Researcher: A tyrosine, the site's only aromatic residue, sits in a loop beside two helices of our target, a copper chaperone from Clostridia. The binder is a nanobody, numbered sequentially along its chain.

Target: MKISIKINNLNKSTDVTTIRNILTNEEGIVACEISKAKKEVQIVYDNLTISSEDIINLIEMAGYMIES

Starting nanobody: EVKLVESGGGLVQPGGSLRLSCAASGFTFPFFKMGWYRQTPGKQRDLVADISPNETTNYGDSVKGRFTISRDNTKNTVYLQMNSLKPEDTAVYYCAAEGFGSLAGEYWGQGTQVTVSS

Folding the sequences together gives this model.
């Protein structure tokens, strides 16, 4: 499964590191690509292990605002 | 073993300032939401402030503009700067850590007393 998430406050290079670290700490995340320029995270995940709602909650828990 | 140790509490006059510190160990501190809560006898613990891994802050209404939460991920420490203290701020202040996903859990320190009295 693949999801693309727009993040309003993805502004700093440390945001890229924070998001990557939180996602890669979770089982079921296969790959992630983070673009500061596009304010976007593209995530490939195993939907039998982790849900898209769980991924969204992790990003929001870290303090990021996701566009619907 | 998760360990949260608060310091910086004490007795202060109204209008005064205190700075609380919470030293953390035993977990991946940068991945946790850190917070300060306070409790008076006979009441539930109330949120004072919290700070997310990306350093986004949130404050209780009664402390906005007077208190500032911050974190230093290199020292595994969270701080609460308390200015313009009032008698109503008298409480035991607790440091808390909240994890999510595979790190889910809630951890608490032992508390530090803050007393604001003329």
């Amino acid at each position: 499964m693949k999801i693309s998430i727009k993040i309003n406050n993805l502004n700093k290079s440390t945001d890229v590191t924070t998001i990557r670290n939180i996602l890669t700490n979770e089982e079921g995340i296969v790959a992630c690509e983070i673009s500061k320029a596009k304010k976007e995270v593209q995530i490939v995940y195993d939907n039998l292990t982790i849900s898209s709602e769980d991924i969204i909650n992790l990003i929001e828990m870290a303090g990021y605002m996701i566009e619907s | 073993e998760v360990k949260l140790v608060e310091s910086g509490g004490g007795l202060v006059q109204p209008g005064g300032s205190l700075r609380l510190s919470c030293a953390a160990s035993g977990f991946t501190f940068p991945f946790f939401k850190m917070g300060w809560y306070r409790q008076t006898p006979g009441k539930q613990r109330d949120l004072v402030a919290d700070i997310s891994p990306n350093e986004t802050t949130n404050y209780g209404d009664s402390v906005k503009g007077r208190f500032t939460i911050s974190r230093d991920n290199t020292k595994n420490t969270v701080y609460l700067q308390m200015n313009s203290l009032k008698p109503e701020d008298t409480a035991v202040y607790y440091c808390a850590a909240e994890g999510f996903g595979s790190l889910a859990g809630e951890y608490w320190g032992q508390g530090t007393q803050v007393t604001v009295s003329s």

Modeller: The structures are computed, and so is every effect on binding, with none of it checked by experiment.

Researcher: What does S52L+E98T do in the nanobody's CDR2 and CDR3?

Modeller: Predicted binding is improved, and this mutant becomes the current lead. S52 only grazes target M61, A62 and G63, whereas leucine packs against the last two. Position 98 makes no lasting target contact either way. Binder T56 and S102 lose hydrogen bonds to target G63 and N25, respectively. Neither mutation can take the credit alone.

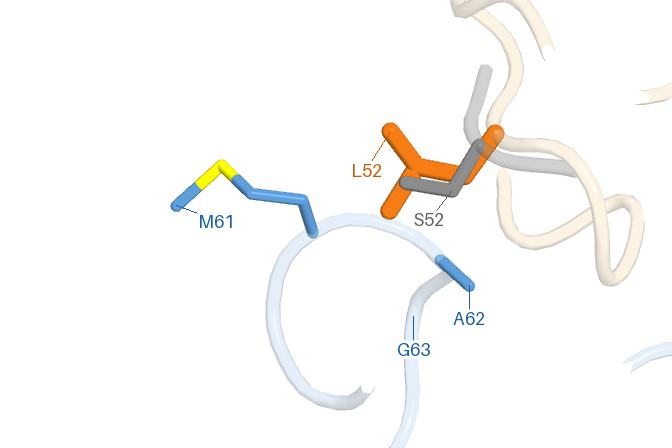
S52L beside target M61, A62 and G63, with the old side chain gray, the new one orange and target residues blue. Dashes in these pictures mark polar contacts in a single prediction; the text counts only contacts that most of the models share.

Researcher: And P53W, in CDR2?

Modeller: Predicted binding is much weaker. The proline rests on target A62, while the tryptophan mutant has no reliable pose. The large ring may not fit, or the loop may need proline's rigidity.

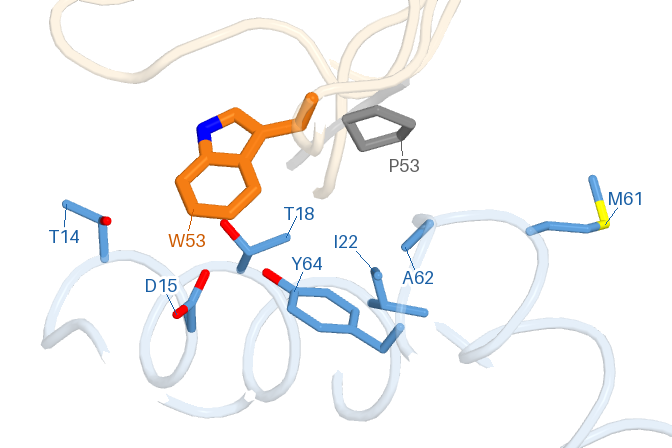
P53W with nearby target residues, including T18, I22 and A62.

Researcher: What about P53L+G101F, spanning CDR2 and CDR3?

Modeller: Predicted affinity is lower. L53 keeps target A62 and adds T18 and I22, while F101 lies against target E26, D54 and L58, where glycine made little contact. Binder F32 gains packing too, but binder F31 leaves target N21 and N25, and binder S102 loses its backbone hydrogen bond to target E26. The added bulk may shift the interface.

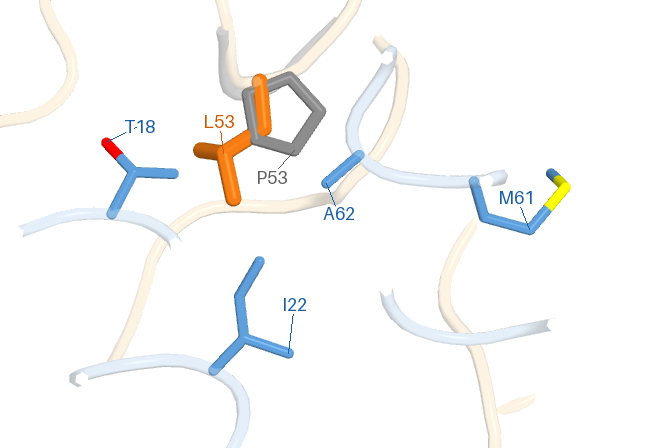
P53L among target T18, I22, M61 and A62.

Researcher: How does N54I fare in CDR2?

Modeller: It is computed to be highly unfavorable. N54 packs against target A62, G63 and Y64, shares a backbone-to-backbone hydrogen bond with A62, and also bonds to the G63 backbone. The mutant cannot be placed confidently, perhaps because isoleucine's side chain cannot hydrogen-bond.

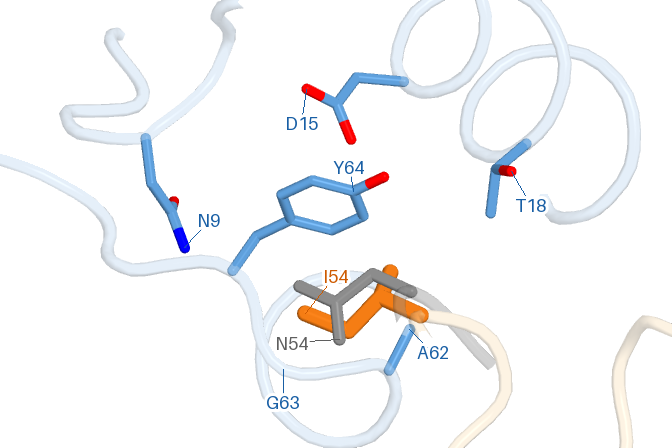
N54I with target residues including A62, G63 and Y64.

Researcher: And F31Y, in CDR1?

Modeller: Predicted binding is essentially unchanged, so F31 stays. The ring keeps target N21 and trades N25 for I22, with no evident benefit from the hydroxyl.

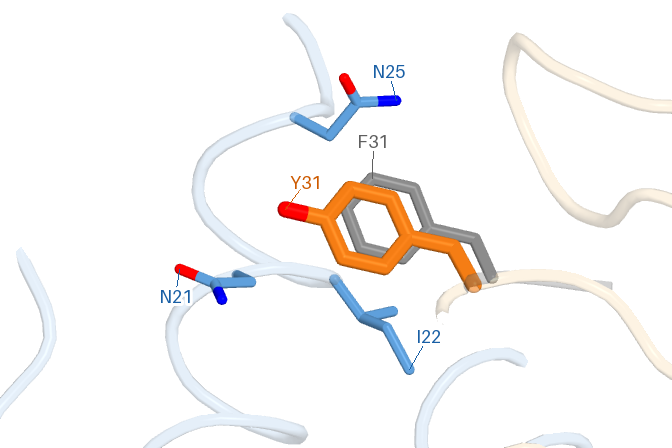
F31Y beside target N21, I22 and N25.

Researcher: What happens with G101V?

Modeller: Predicted binding is much stronger, making this the current lead. Glycine merely brushes target E26 and L58, while valine packs against both and D54. Binder P53 also gains target I22. A compact hydrophobic group probably fills empty space here, and may steady the loop.

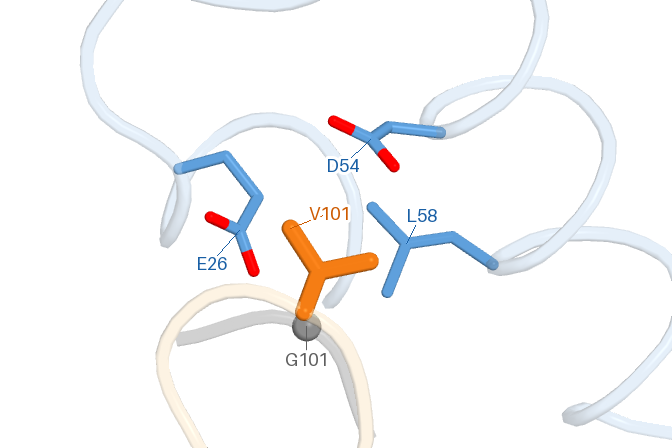
G101V among target E26, D54 and L58.

Researcher: And next door, S102R?

Modeller: Predicted affinity is far lower. Serine hydrogen-bonds to target E26 through both backbone and side chain. Arginine only leans on E26 and bonds to the target's N25 backbone, while binder P53 loses target I22. Opposite charge apparently cannot replace serine's short-range bonds.

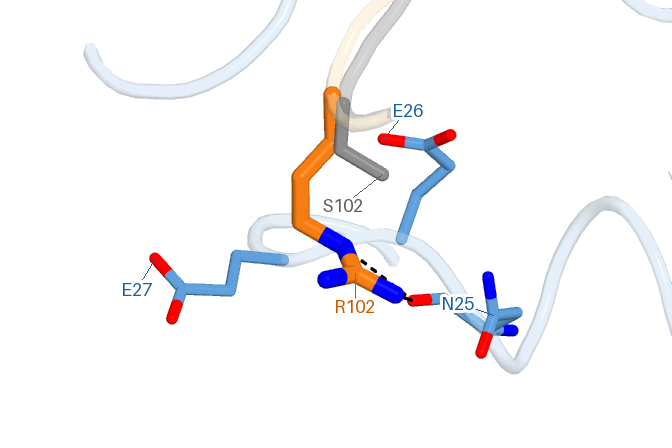
S102R near target N25, E26 and E27.

Researcher: What does the reversal L52S do?

Modeller: It leaves predicted binding about the same, and the current lead keeps leucine. Serine gives up packing on target G63, retains A62 and hydrogen-bonds to the M61 backbone, while binder T56 regains its bond to target G63. Polar contacts seem to compensate for the lost packing.

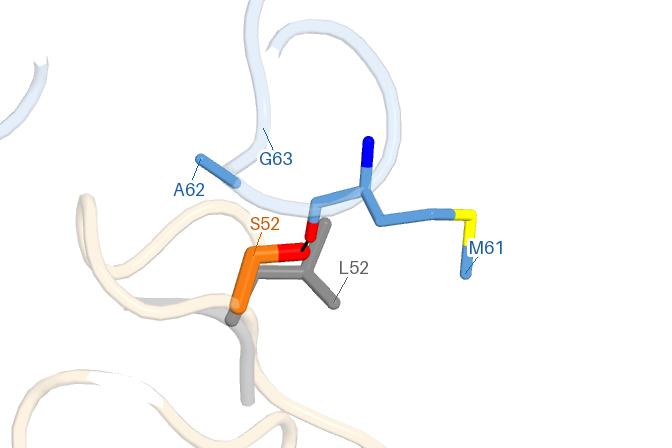
L52S beside target M61, A62 and G63.

Researcher: How about F31W?

Modeller: Predicted binding is sharply reduced. In the current lead, F31 touches target N21, I22 and N25, and tryptophan does too. The contacts do not explain the drop, though the larger ring may fit awkwardly against the helix.

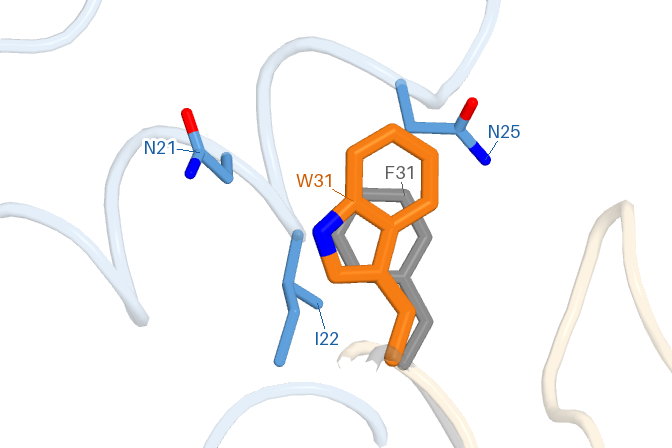
F31W against target N21, I22 and N25.

Researcher: And F31S+L103V, in CDR1 and CDR3?

Modeller: The pair is computed to be unfavorable. Serine replaces the ring's packing with a hydrogen bond to target N25, and valine loses L103's faint touch on that residue. Binder T28 picks up target N25, but binder P53 loses target I22. Lost hydrophobic packing is a plausible cause, although the mutations are not separated.

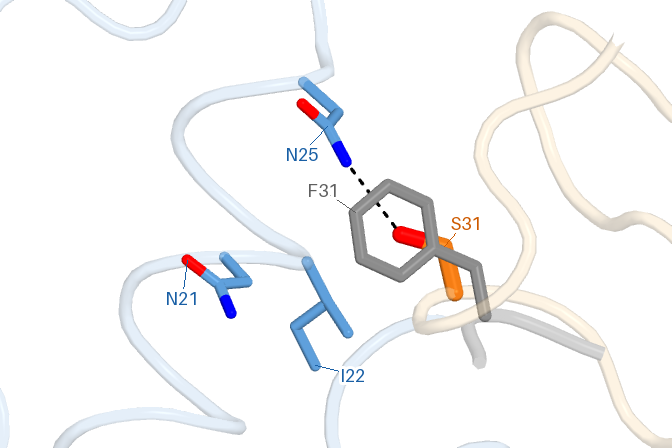
F31S near target N21, I22 and N25.

Researcher: What does F31L give?

Modeller: Predicted affinity is higher, and the mutant becomes the current lead. Leucine meets the same target residues as phenylalanine, N21, I22 and N25, so contacts alone give no reason. A smaller, more flexible hydrophobic side chain may follow the helix surface better.

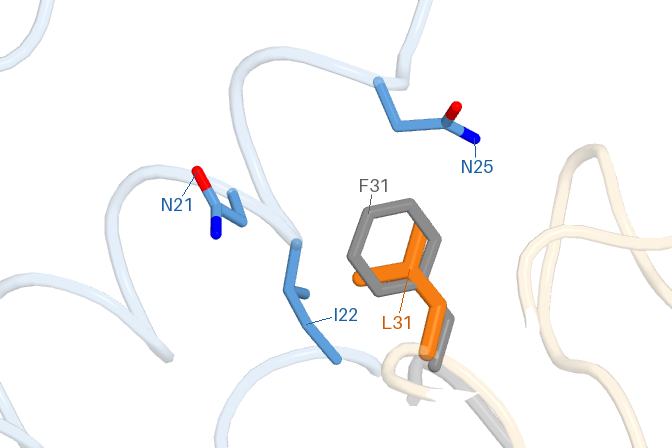
F31L alongside target N21, I22 and N25.

Researcher: What about L31R+L103R?

Modeller: Predicted binding is far weaker. R31 forms a salt bridge with target E26, stays against N25 and bonds to its backbone, but abandons N21 and I22. R103 loses leucine's glancing contact with target N25. The new polar contacts may not repay the lost packing, though either arginine could contribute.

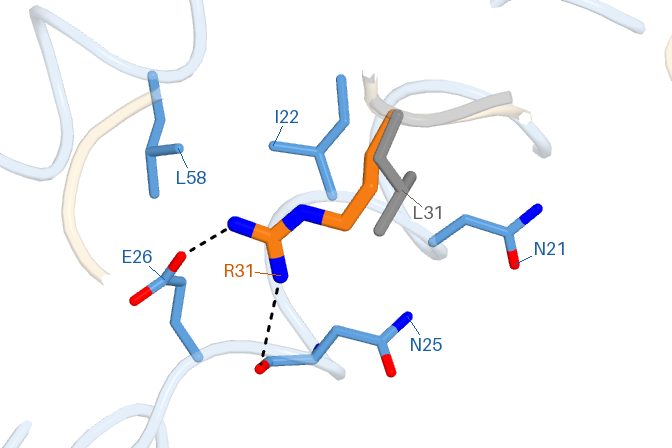
L31R with target N21, I22, N25, E26 and L58.

Researcher: And P53Y?

Modeller: It is computed to be strongly unfavorable. Proline now nestles against target I22 and A62, and no dependable pose emerges with tyrosine. As with tryptophan, crowding or a changed loop shape could be responsible.

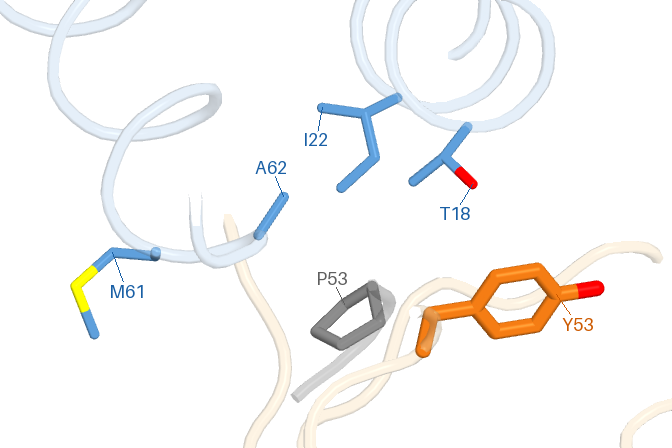
P53Y laid onto the earlier design's pose, near target T18, I22, M61 and A62.

Researcher: What does L103K do?

Modeller: Predicted affinity holds roughly level, so L103 stays. Lysine turns a light touch on target N25 into a hydrogen bond with its backbone. At the edge of the interface, competition from water may make that bond worth little.

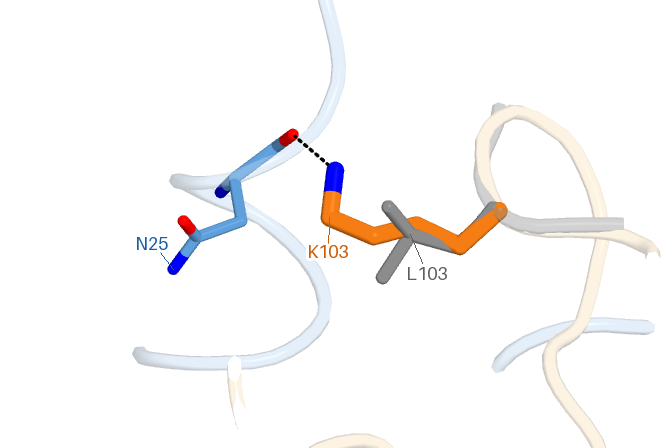
L103K beside target N25.

Researcher: How does L31T compare?

Modeller: Predicted binding is reduced. Threonine keeps target I22 and N25 but loses N21, while binder T28 gains packing and a hydrogen bond with target N25. The shorter, more polar side chain probably covers the helix less well.

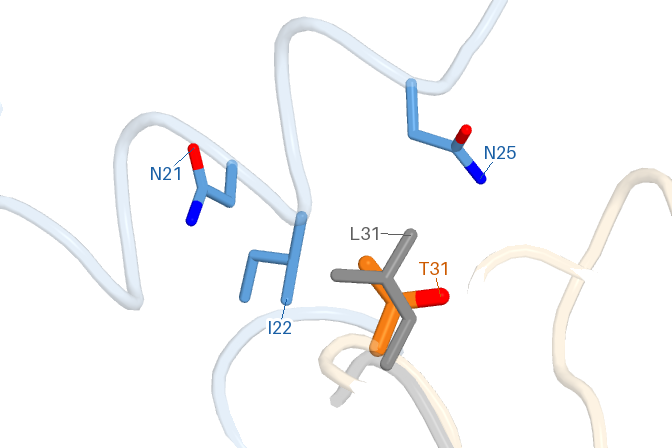
L31T near target N21, I22 and N25.

Researcher: And S102F?

Modeller: Predicted affinity is much lower. The ring packs against target E26, E27 and I50, but serine's hydrogen bonds to E26 disappear. Arginine loses them too, which suggests they matter more than extra contact surface.

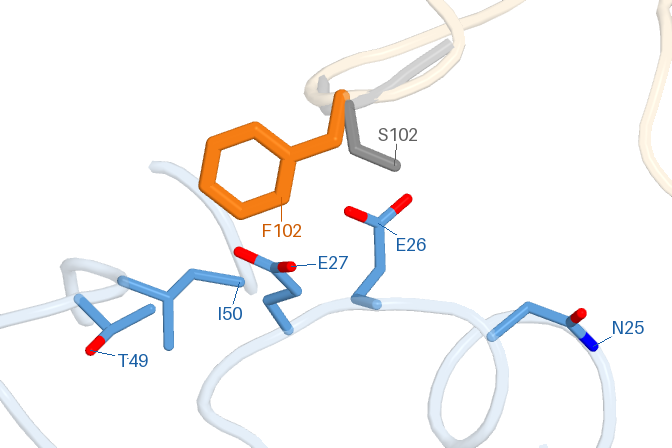
S102F with target residues including E26, E27 and I50.

Researcher: What happens with L31F+N54T?

Modeller: Predicted binding is greatly reduced. The current lead sets L31 against target N21, I22 and N25, and N54 against target A62, G63 and Y64, but this mutant has no trustworthy pose to compare. L31F undoes an earlier gain, and threonine may not reproduce asparagine's bonding geometry. Their shares of the loss are unclear.

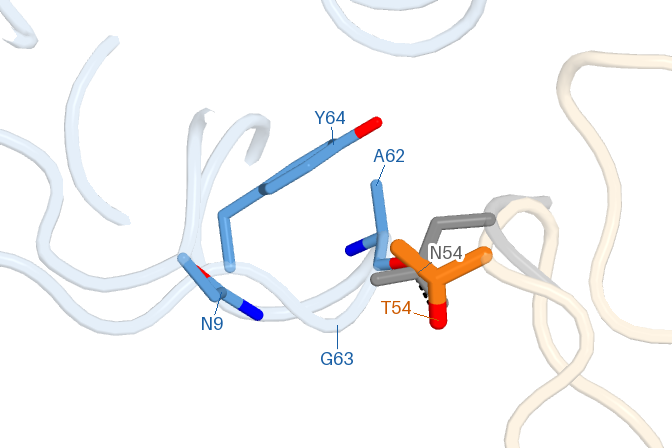
N54T among target N9, A62, G63 and Y64.

Researcher: And N54D?

Modeller: Predicted binding is much weaker, and the pose is uncertain. Aspartate is close to asparagine in shape, but it is charged and lacks the amide's hydrogen-bond donor. It probably cannot preserve N54's bond to the target's G63 backbone.

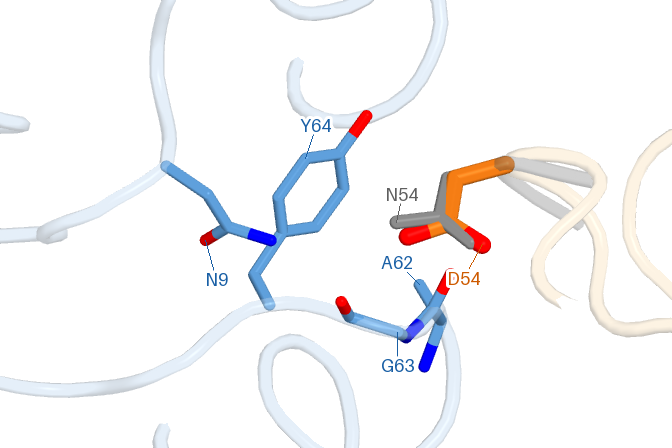
N54D laid onto the earlier design's pose, near target N9, A62, G63 and Y64.

Researcher: Which design comes out best overall?

Modeller: The one carrying F31L+S52L+E98T+G101V. Its predicted binding is far stronger than the starting nanobody's, with moderate confidence in the modelled interface.

Final nanobody: EVKLVESGGGLVQPGGSLRLSCAASGFTFPLFKMGWYRQTPGKQRDLVADILPNETTNYGDSVKGRFTISRDNTKNTVYLQMNSLKPEDTAVYYCAATGFVSLAGEYWGQGTQVTVSS

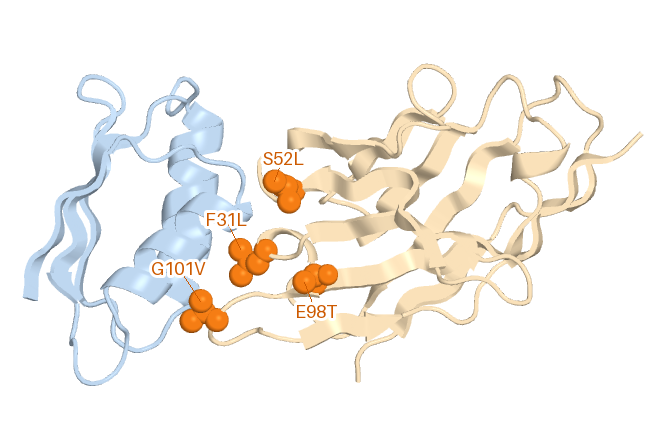
The whole final complex, with the target pale blue, the binder pale orange and side chains that differ from the start as orange spheres.

Researcher: What does this target want from a binder?

Modeller: The predictions favor modestly sized hydrophobic side chains against its helices: leucine at binder position 31 on target N21, I22 and N25, proline at 53 on target I22 and A62, and valine at 101 on target D54 and L58 and the nearby loop residue E26. Binder F100 covers target M61, though no mutant probes it.

They also favor two small polar anchors, binder N54 bonding to the target backbone at A62 and G63, and binder S102 bonding to target E26. Binder positions 52 and 103 are more forgiving, accepting serine and lysine, respectively, in place of leucine. The predictions argue against large aromatics at 53, tryptophan or short polar residues at 31, and trading either anchor's hydrogen bonds for bulk or charge.